The target is UPF0235 protein Dalk_4809 from Desulfobacterales.

Target sequence: MMPGLVAEKDGGLVFPIKVLPRSSVNAVVGLQDGALKIKLKAPPVGGAANKMCIQFLAKTLKLPKSSIKILSGETGRSKQIMVRPREEGSKKELARLRKIIEELAV

Starting nanobody, numbered sequentially along the chain: EVQLVESGGGLVQAGGSLRLFCAASGFTDNNVNMAWLRQAPGKRREWVALITTSGSGYYADSVKDRFTISRDNAKNTVSLQMNSLKPEDTAIYFCARKDDSGRLLWGQGTQVTVSS

Folding the sequences together gives this model.
Amino acid sequence: MMPGLVAEKDGGLVFPIKVLPRSSVNAVVGLQDGALKIKLKAPPVGGAANKMCIQFLAKTLKLPKSSIKILSGETGRSKQIMVRPREEGSKKELARLRKIIEELAV
Amino acid sequence: EVQLVESGGGLVQAGGSLRLFCAASGFTDNNVNMAWLRQAPGKRREWVALITTSGSGYYADSVKDRFTISRDNAKNTVSLQMNSLKPEDTAIYFCARKDDSGRLLWGQGTQVTVSS
């Protein structure tokens, strides 16, 4: 559906995001330049933006924070995110997560 | 007052073509992605096509290679060329975009009916 946005890897889903910090809201803007653009309230310093990013994605995807990992770009605005299903090996959960992520691209 | 107005729907025989149009007005930020959604009788509204601010188009698998989304940023309009239409494409089609808080907005829709 969205070629190149969401990839399956090691029982989870990997997708790129681009963070816009110091925003008035936490929100997903949509697909921009091949990545999900995400507004976050947190300042662009230290771990505050990363912590808020994980919290926001966990709430949005209905996952525990421990199921979300920043694979790369921890110090930058462009990040690779991995999310894992609540139940390991659940294809139903992977399909649910893929659908939500792709709908956020709109 | 923000507004999204869809047009161009109608009745067409299977295999036929239609072109839908969407006009957006009243928005302060027009540098946003635009999309077409559709809702068939008794079904949930589903995503059909997306066009990014840079003009890249993305499509649901069910319409890929038959539908083409395009935009005119100067006129703040979006269109959907629908070819090789099937009865399964019968639906109300909505033009959509997000507001500044990330909520999806859509217009009143335009009916497309594909007869066999």

All structures and binding effects described here are computed predictions, not laboratory measurements.

Problem: What does p.Thr52Ile/p.Asp100Thr, in the binder's CDR2 and CDR3 loops, do?

Solution: Predicted binding is about unchanged, so the starting design remains the current lead. Ile52 packs against target Leu31, which threonine only grazed, and binder Leu50 and Tyr59 gain contacts, without net benefit. Position 100 keeps its hydrogen bond to target Lys39, made through the binder's backbone.

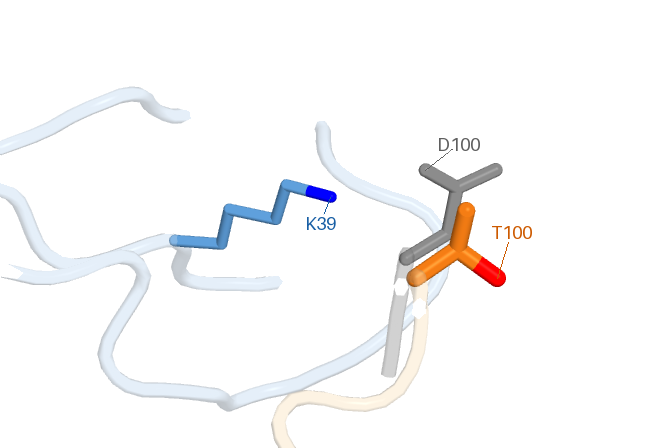
Replacement p.Asp100Thr beside target Lys39, with the old side chain gray, the new orange and the target blue. The close-ups each come from a single predicted structure, whose polar contacts are dashed; the discussion ignores those that don't recur across predictions.

Problem: How does p.Asn33Ile in CDR1 fare?

Solution: It comes out far behind in the prediction. Asn33 hydrogen-bonds to the backbone of target Leu31. Isoleucine's hydrocarbon side chain cannot, which may explain why no reliable complex emerges.

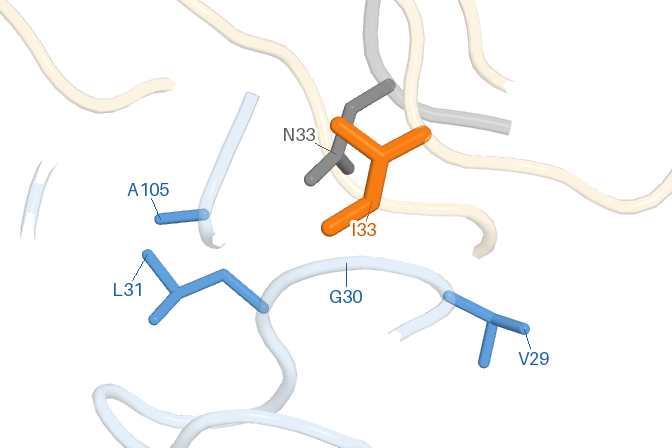
Replacement p.Asn33Ile near target Gly30 and Leu31.

Problem: What follows from p.Thr52Lys/p.Tyr59Lys in CDR2?

Solution: The variant is predicted to bind far worse and cannot be placed with confidence. The original residues only brush target Leu31 and Met1, respectively. Positive charges may suit those nonpolar neighbours poorly, but neither lysine is tested alone.

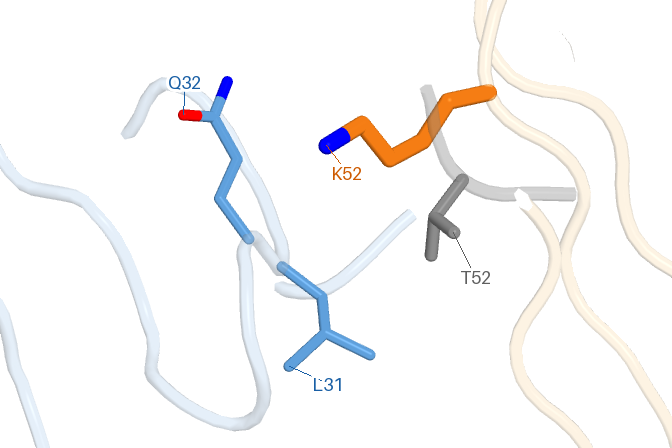
Replacement p.Thr52Lys near target Leu31 and Gln32.

Problem: How does p.Leu50Asn/p.Tyr58His in CDR2 compare?

Solution: It falls behind in the prediction. Leu50 lies against target Met2, Leu31 and Val106, whereas Asn50 keeps only Met2. Tyr58 covers target Met2 and Leu31, whereas His58 keeps only Leu31. Binder Lys98 also loses contacts. More polar side chains probably match this hydrophobic patch less well.

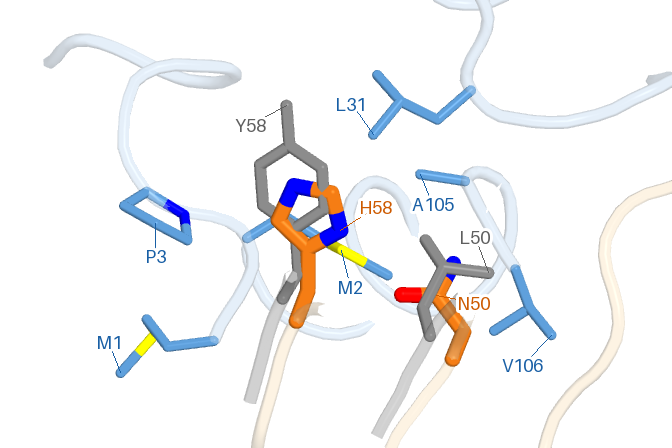
Replacements p.Leu50Asn/p.Tyr58His near target Met2, Leu31 and Val106.

Problem: What about p.Ala35Phe/p.Asp100Asn/p.Ser101Ala, spanning CDR1 and CDR3?

Solution: Predicted binding is far worse. Phe35 presses on target Val106, which alanine scarcely reached, Asn100 adds a hydrogen bond to target Lys39, and position 101 stays peripheral. However, binder Leu50 loses target Met2 and Leu31, and binder Lys98 loses its bond to target Val28. The bulky ring may displace its neighbours.

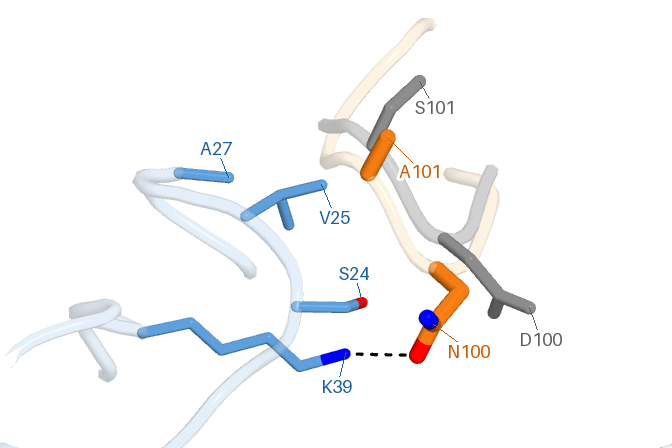
Replacements p.Asp100Asn/p.Ser101Ala near target Val25, Ala27 and Lys39.

Problem: Where does p.Thr52Phe/p.Asp100Glu/p.Gly102Gln, in CDR2 and CDR3, land?

Solution: It lands far behind in the prediction, without a dependable binding geometry. All three residues grow, including Gly102, which skimmed target Ala27 and Val28. Crowding is plausible, though its source is unresolved.

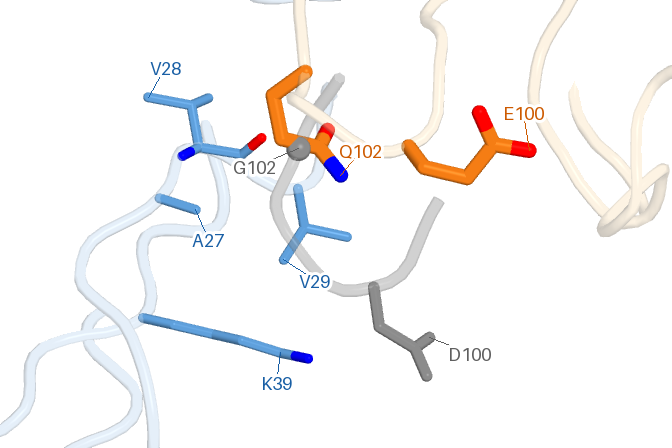
Replacements p.Asp100Glu/p.Gly102Gln near target Ala27, Val28 and Lys39.

Problem: What is the effect of p.Lys98Arg in CDR3?

Solution: The variant is predicted to bind better and becomes the current lead. Lysine hydrogen-bonds to the backbone of target Val28, Leu104 and Val106. Arginine bonds to the backbone of target Glu103 and Val106 while resting against Val28. Its longer reach and flat, charged tip may better fit the carbonyls at this helix end.

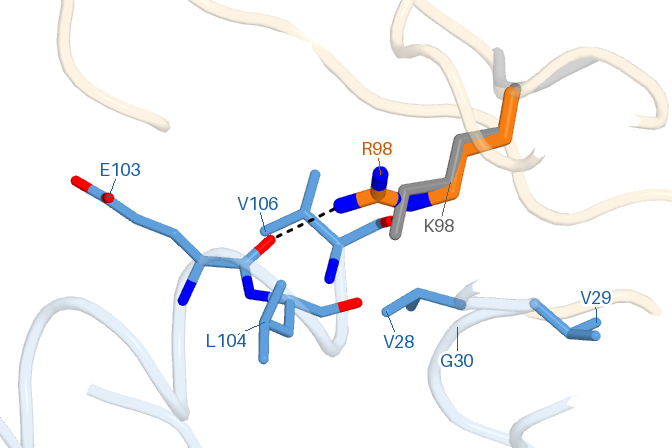
Replacement p.Lys98Arg near target Val28, Glu103 and Val106.

Problem: How does p.Leu50His/p.Asp100Glu/p.Ser101Thr, in CDR2 and CDR3, fare?

Solution: The prediction puts it far behind the current lead. His50 retains target Met2 but loses Leu31 and Val106, Glu100 lacks the bond to target Lys39, and Thr101 only grazes target Ala27. Lost hydrophobic packing probably contributes.

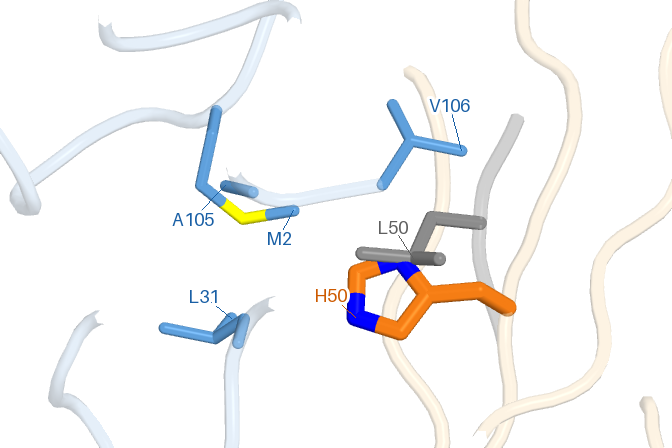
Replacement p.Leu50His near target Met2, Leu31 and Val106.

Problem: What does p.Asp100Asn do alone?

Solution: It comes out level in the prediction and is not kept. The backbone bond to target Lys39 persists, and an added side-chain bond brings no evident gain. This points toward the other replacements in the earlier Phe35 variant.

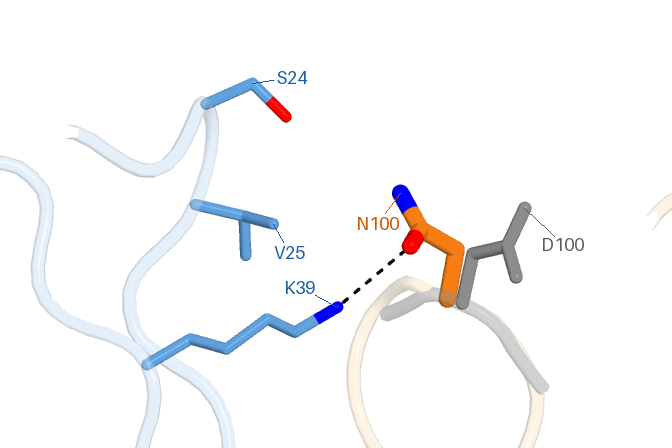
Replacement p.Asp100Asn near target Ser24, Val25 and Lys39.

Problem: What follows from p.Leu50Phe/p.Arg98Pro/p.Ser101Ile, in CDR2 and CDR3?

Solution: Modelled binding is far worse, with no trustworthy placement. Proline cannot supply arginine's hydrogen bonds to target Glu103 and Val106, and phenylalanine may overfill leucine's space, but the three effects cannot be separated.

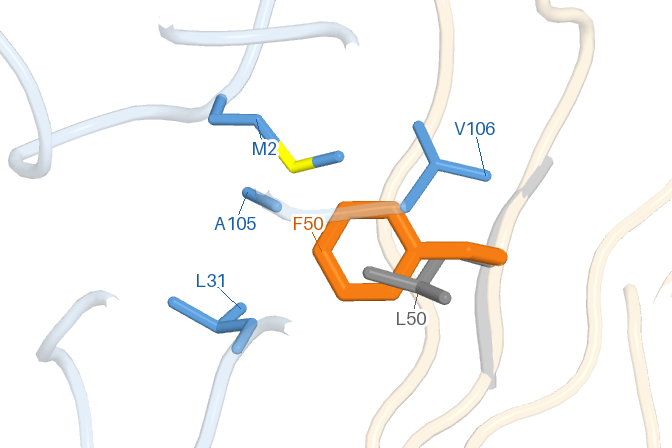
Replacement p.Leu50Phe, overlaid on the earlier design's pose, near target Met2, Leu31 and Val106.

Problem: How does p.Asn33Tyr in CDR1 compare?

Solution: It is predicted to bind far worse, and its docking is uncertain. Tyrosine can form hydrogen bonds, yet fares like isoleucine. Reaching the backbone of target Leu31 seems to require asparagine's compact polar shape.

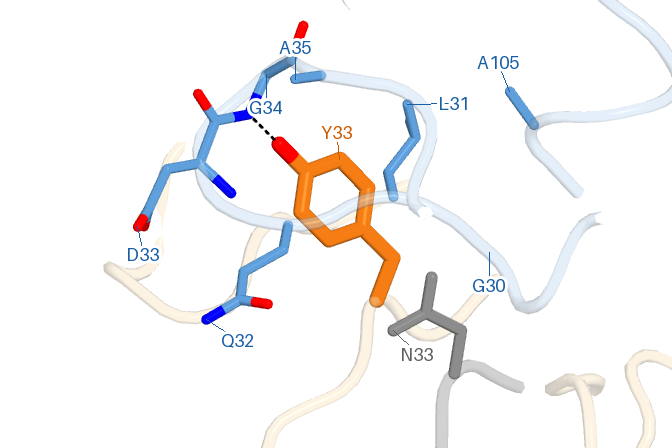
Replacement p.Asn33Tyr near target Gly30, Leu31 and Gln32.

Problem: What does p.Asp100Glu do alone?

Solution: The prediction is essentially a tie, and the current lead stays. The backbone bond to target Lys39 survives the longer side chain, so glutamate by itself seems unlikely to explain the earlier combined losses.

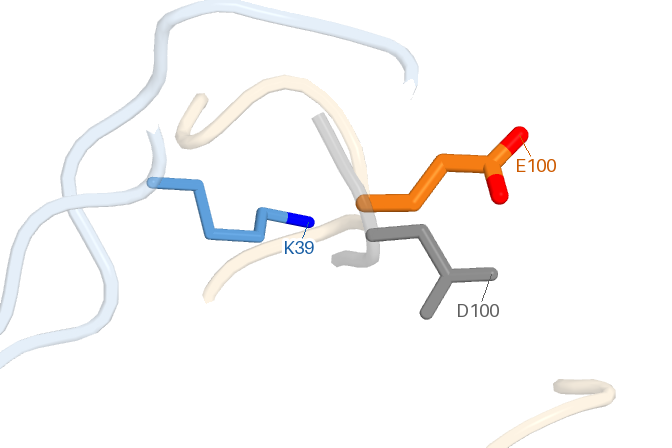
Replacement p.Asp100Glu beside target Lys39.

Problem: What about p.Leu50Glu in CDR2?

Solution: This variant comes out far behind in the prediction, with no convincing complex. Putting a carboxylate where leucine meets target Met2, Leu31 and Val106 would probably bury a charge in nonpolar surroundings.

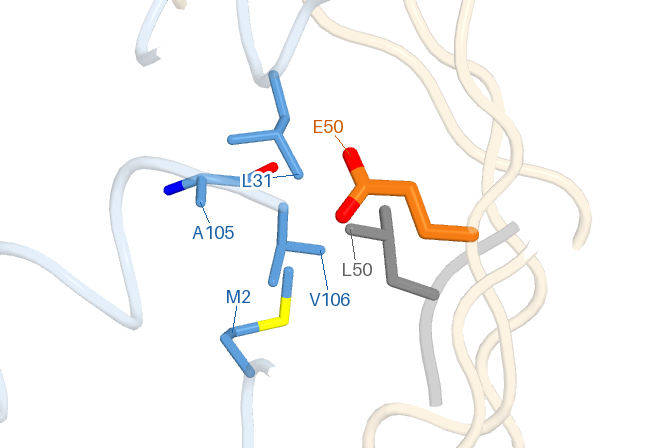
Replacement p.Leu50Glu near target Met2, Leu31 and Val106.

Problem: What is the effect of p.Gly102Ala in CDR3?

Solution: It is predicted to bind worse. Both residues lightly touch target Ala27 and Val28, but binder Arg98 loses its packing against Val28. Even a methyl group may shift the loop or restrict its backbone.

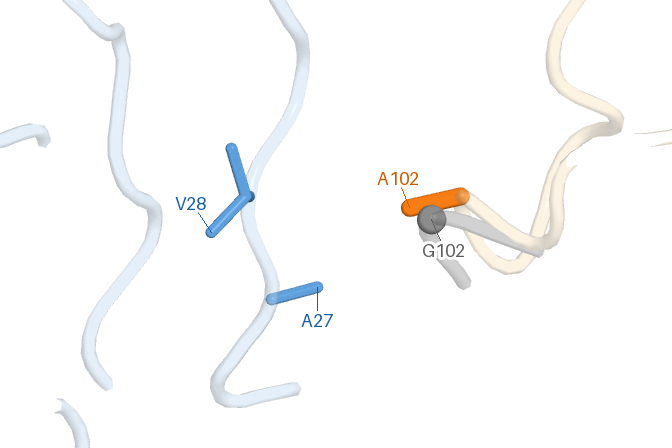
Replacement p.Gly102Ala near target Ala27 and Val28.

Problem: Where does p.Gly57Ala/p.Asp99Thr, in CDR2 and CDR3, land?

Solution: It comes out ahead in the prediction, and both replacements join the current lead. Neither position steadily contacts the target before or after, so contacts do not explain the gain. An effect on loop shape is possible.

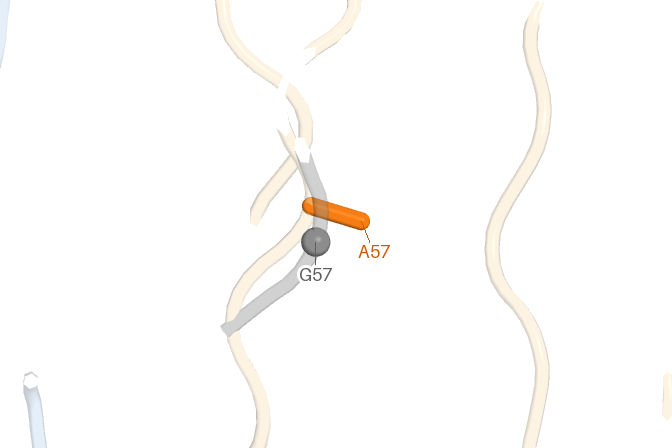
Replacement p.Gly57Ala, with no target residue close enough to draw.

Problem: How does p.Ser56Lys/p.Thr99Asp, in the same loops, fare?

Solution: Predicted binding hardly moves, and neither replacement is kept. Both positions remain without stable target contacts. Restoring Asp99 at little cost hints that Ala57 mattered more, although Lys56 could be compensating.

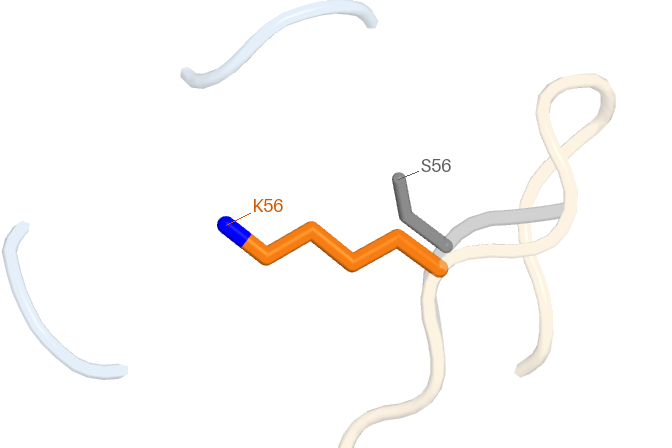
Replacement p.Ser56Lys, with no target residue close enough to draw.

Problem: What follows from p.Asp29Asn/p.Asn31Asp/p.Leu104Gln, in the binder's CDR1 and CDR3?

Solution: The variant is predicted to bind better and becomes the current lead. None of the old residues steadily touched the target, and of the new ones only Gln104 brushes it, at Val106. Binder Asp61 gains a hydrogen bond to the backbone of target Met1, Arg98 shifts its packing from target Val28 to Val29 and Val106, and Leu50 releases target Met2 and Leu31. The benefit looks indirect and cannot be assigned to one replacement.

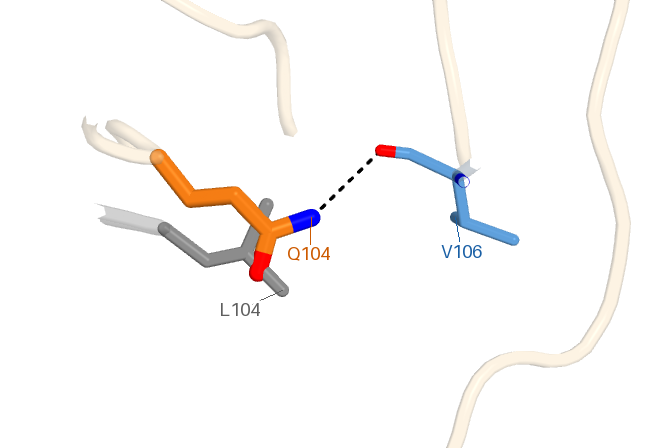
Replacement p.Leu104Gln beside target Val106.

Problem: How does p.Leu50His/p.Arg98Pro/p.Gly102Arg, in CDR2 and CDR3, compare?

Solution: It falls far behind in the prediction and has no reliable placement. It removes leucine from beside target Val106, gives up Arg98's hydrogen bonds, and adds bulk near target Ala27, Val28 and Val29. Any of these could contribute.

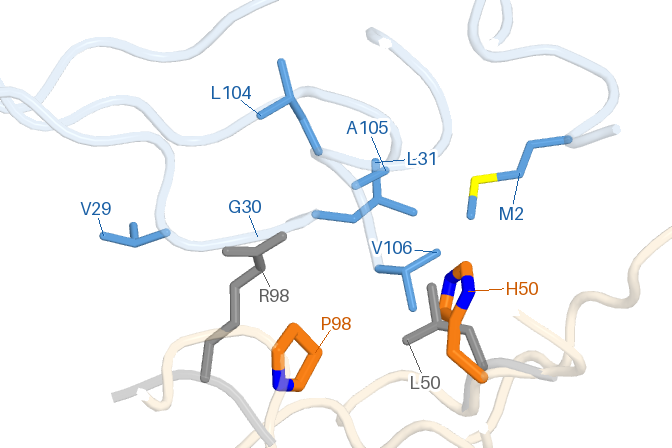
Replacements p.Leu50His/p.Arg98Pro, overlaid on the earlier design's pose, near target Val29, Leu31 and Val106.

The best design overall carries p.Asp29Asn/p.Asn31Asp/p.Gly57Ala/p.Lys98Arg/p.Asp99Thr/p.Leu104Gln. It is predicted to bind far better than the start, with a confidently modelled interface.

Final sequence: EVQLVESGGGLVQAGGSLRLFCAASGFTNNDVNMAWLRQAPGKRREWVALITTSGSAYYADSVKDRFTISRDNAKNTVSLQMNSLKPEDTAIYFCARRTDSGRQLWGQGTQVTVSS

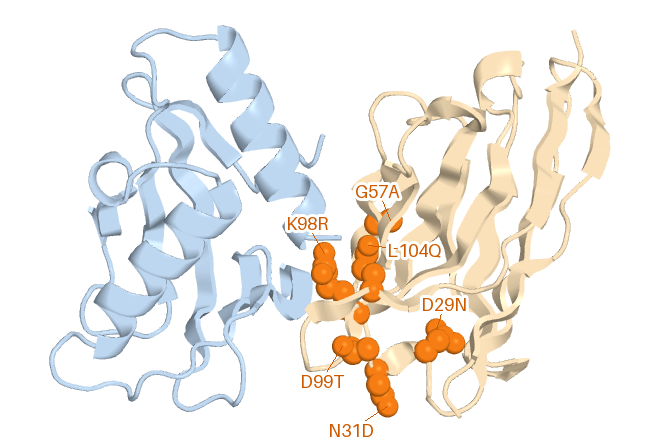
The final complex, with the target pale blue, the binder pale orange and side chains that differ from the start as orange spheres.

Against this target, the predictions favor hydrogen bonds to exposed backbone combined with hydrophobic packing. Binder position 33 prefers asparagine, which bonds to target Leu31. Position 98 prefers arginine, which reaches target Glu103 and Val106 and is the only improvement isolated to one replacement. Binder Trp47, Leu50 and Tyr58 together supply the nonpolar surface that covers target Met2, Leu31 and Val106.

In the framework, binder Asp61 bonds to target Met1, and binder Arg44 forms a salt bridge with target Glu103 despite the like charge of target Lys99 nearby. Neither position is varied. Binder position 100 holds target Lys39 through its own backbone and accepts aspartate, asparagine or glutamate about equally, while position 102 does best as glycine.

The predictions disfavor isoleucine or tyrosine at binder position 33, negative charge at 50 and added bulk at 102. Other polar residues or phenylalanine at 50, phenylalanine at 35, proline at 98 and lysines at 52 and 59 are also suspect, though seen only in combinations. Positions with little target contact deserve attention too, since two of the three predicted gains arise there.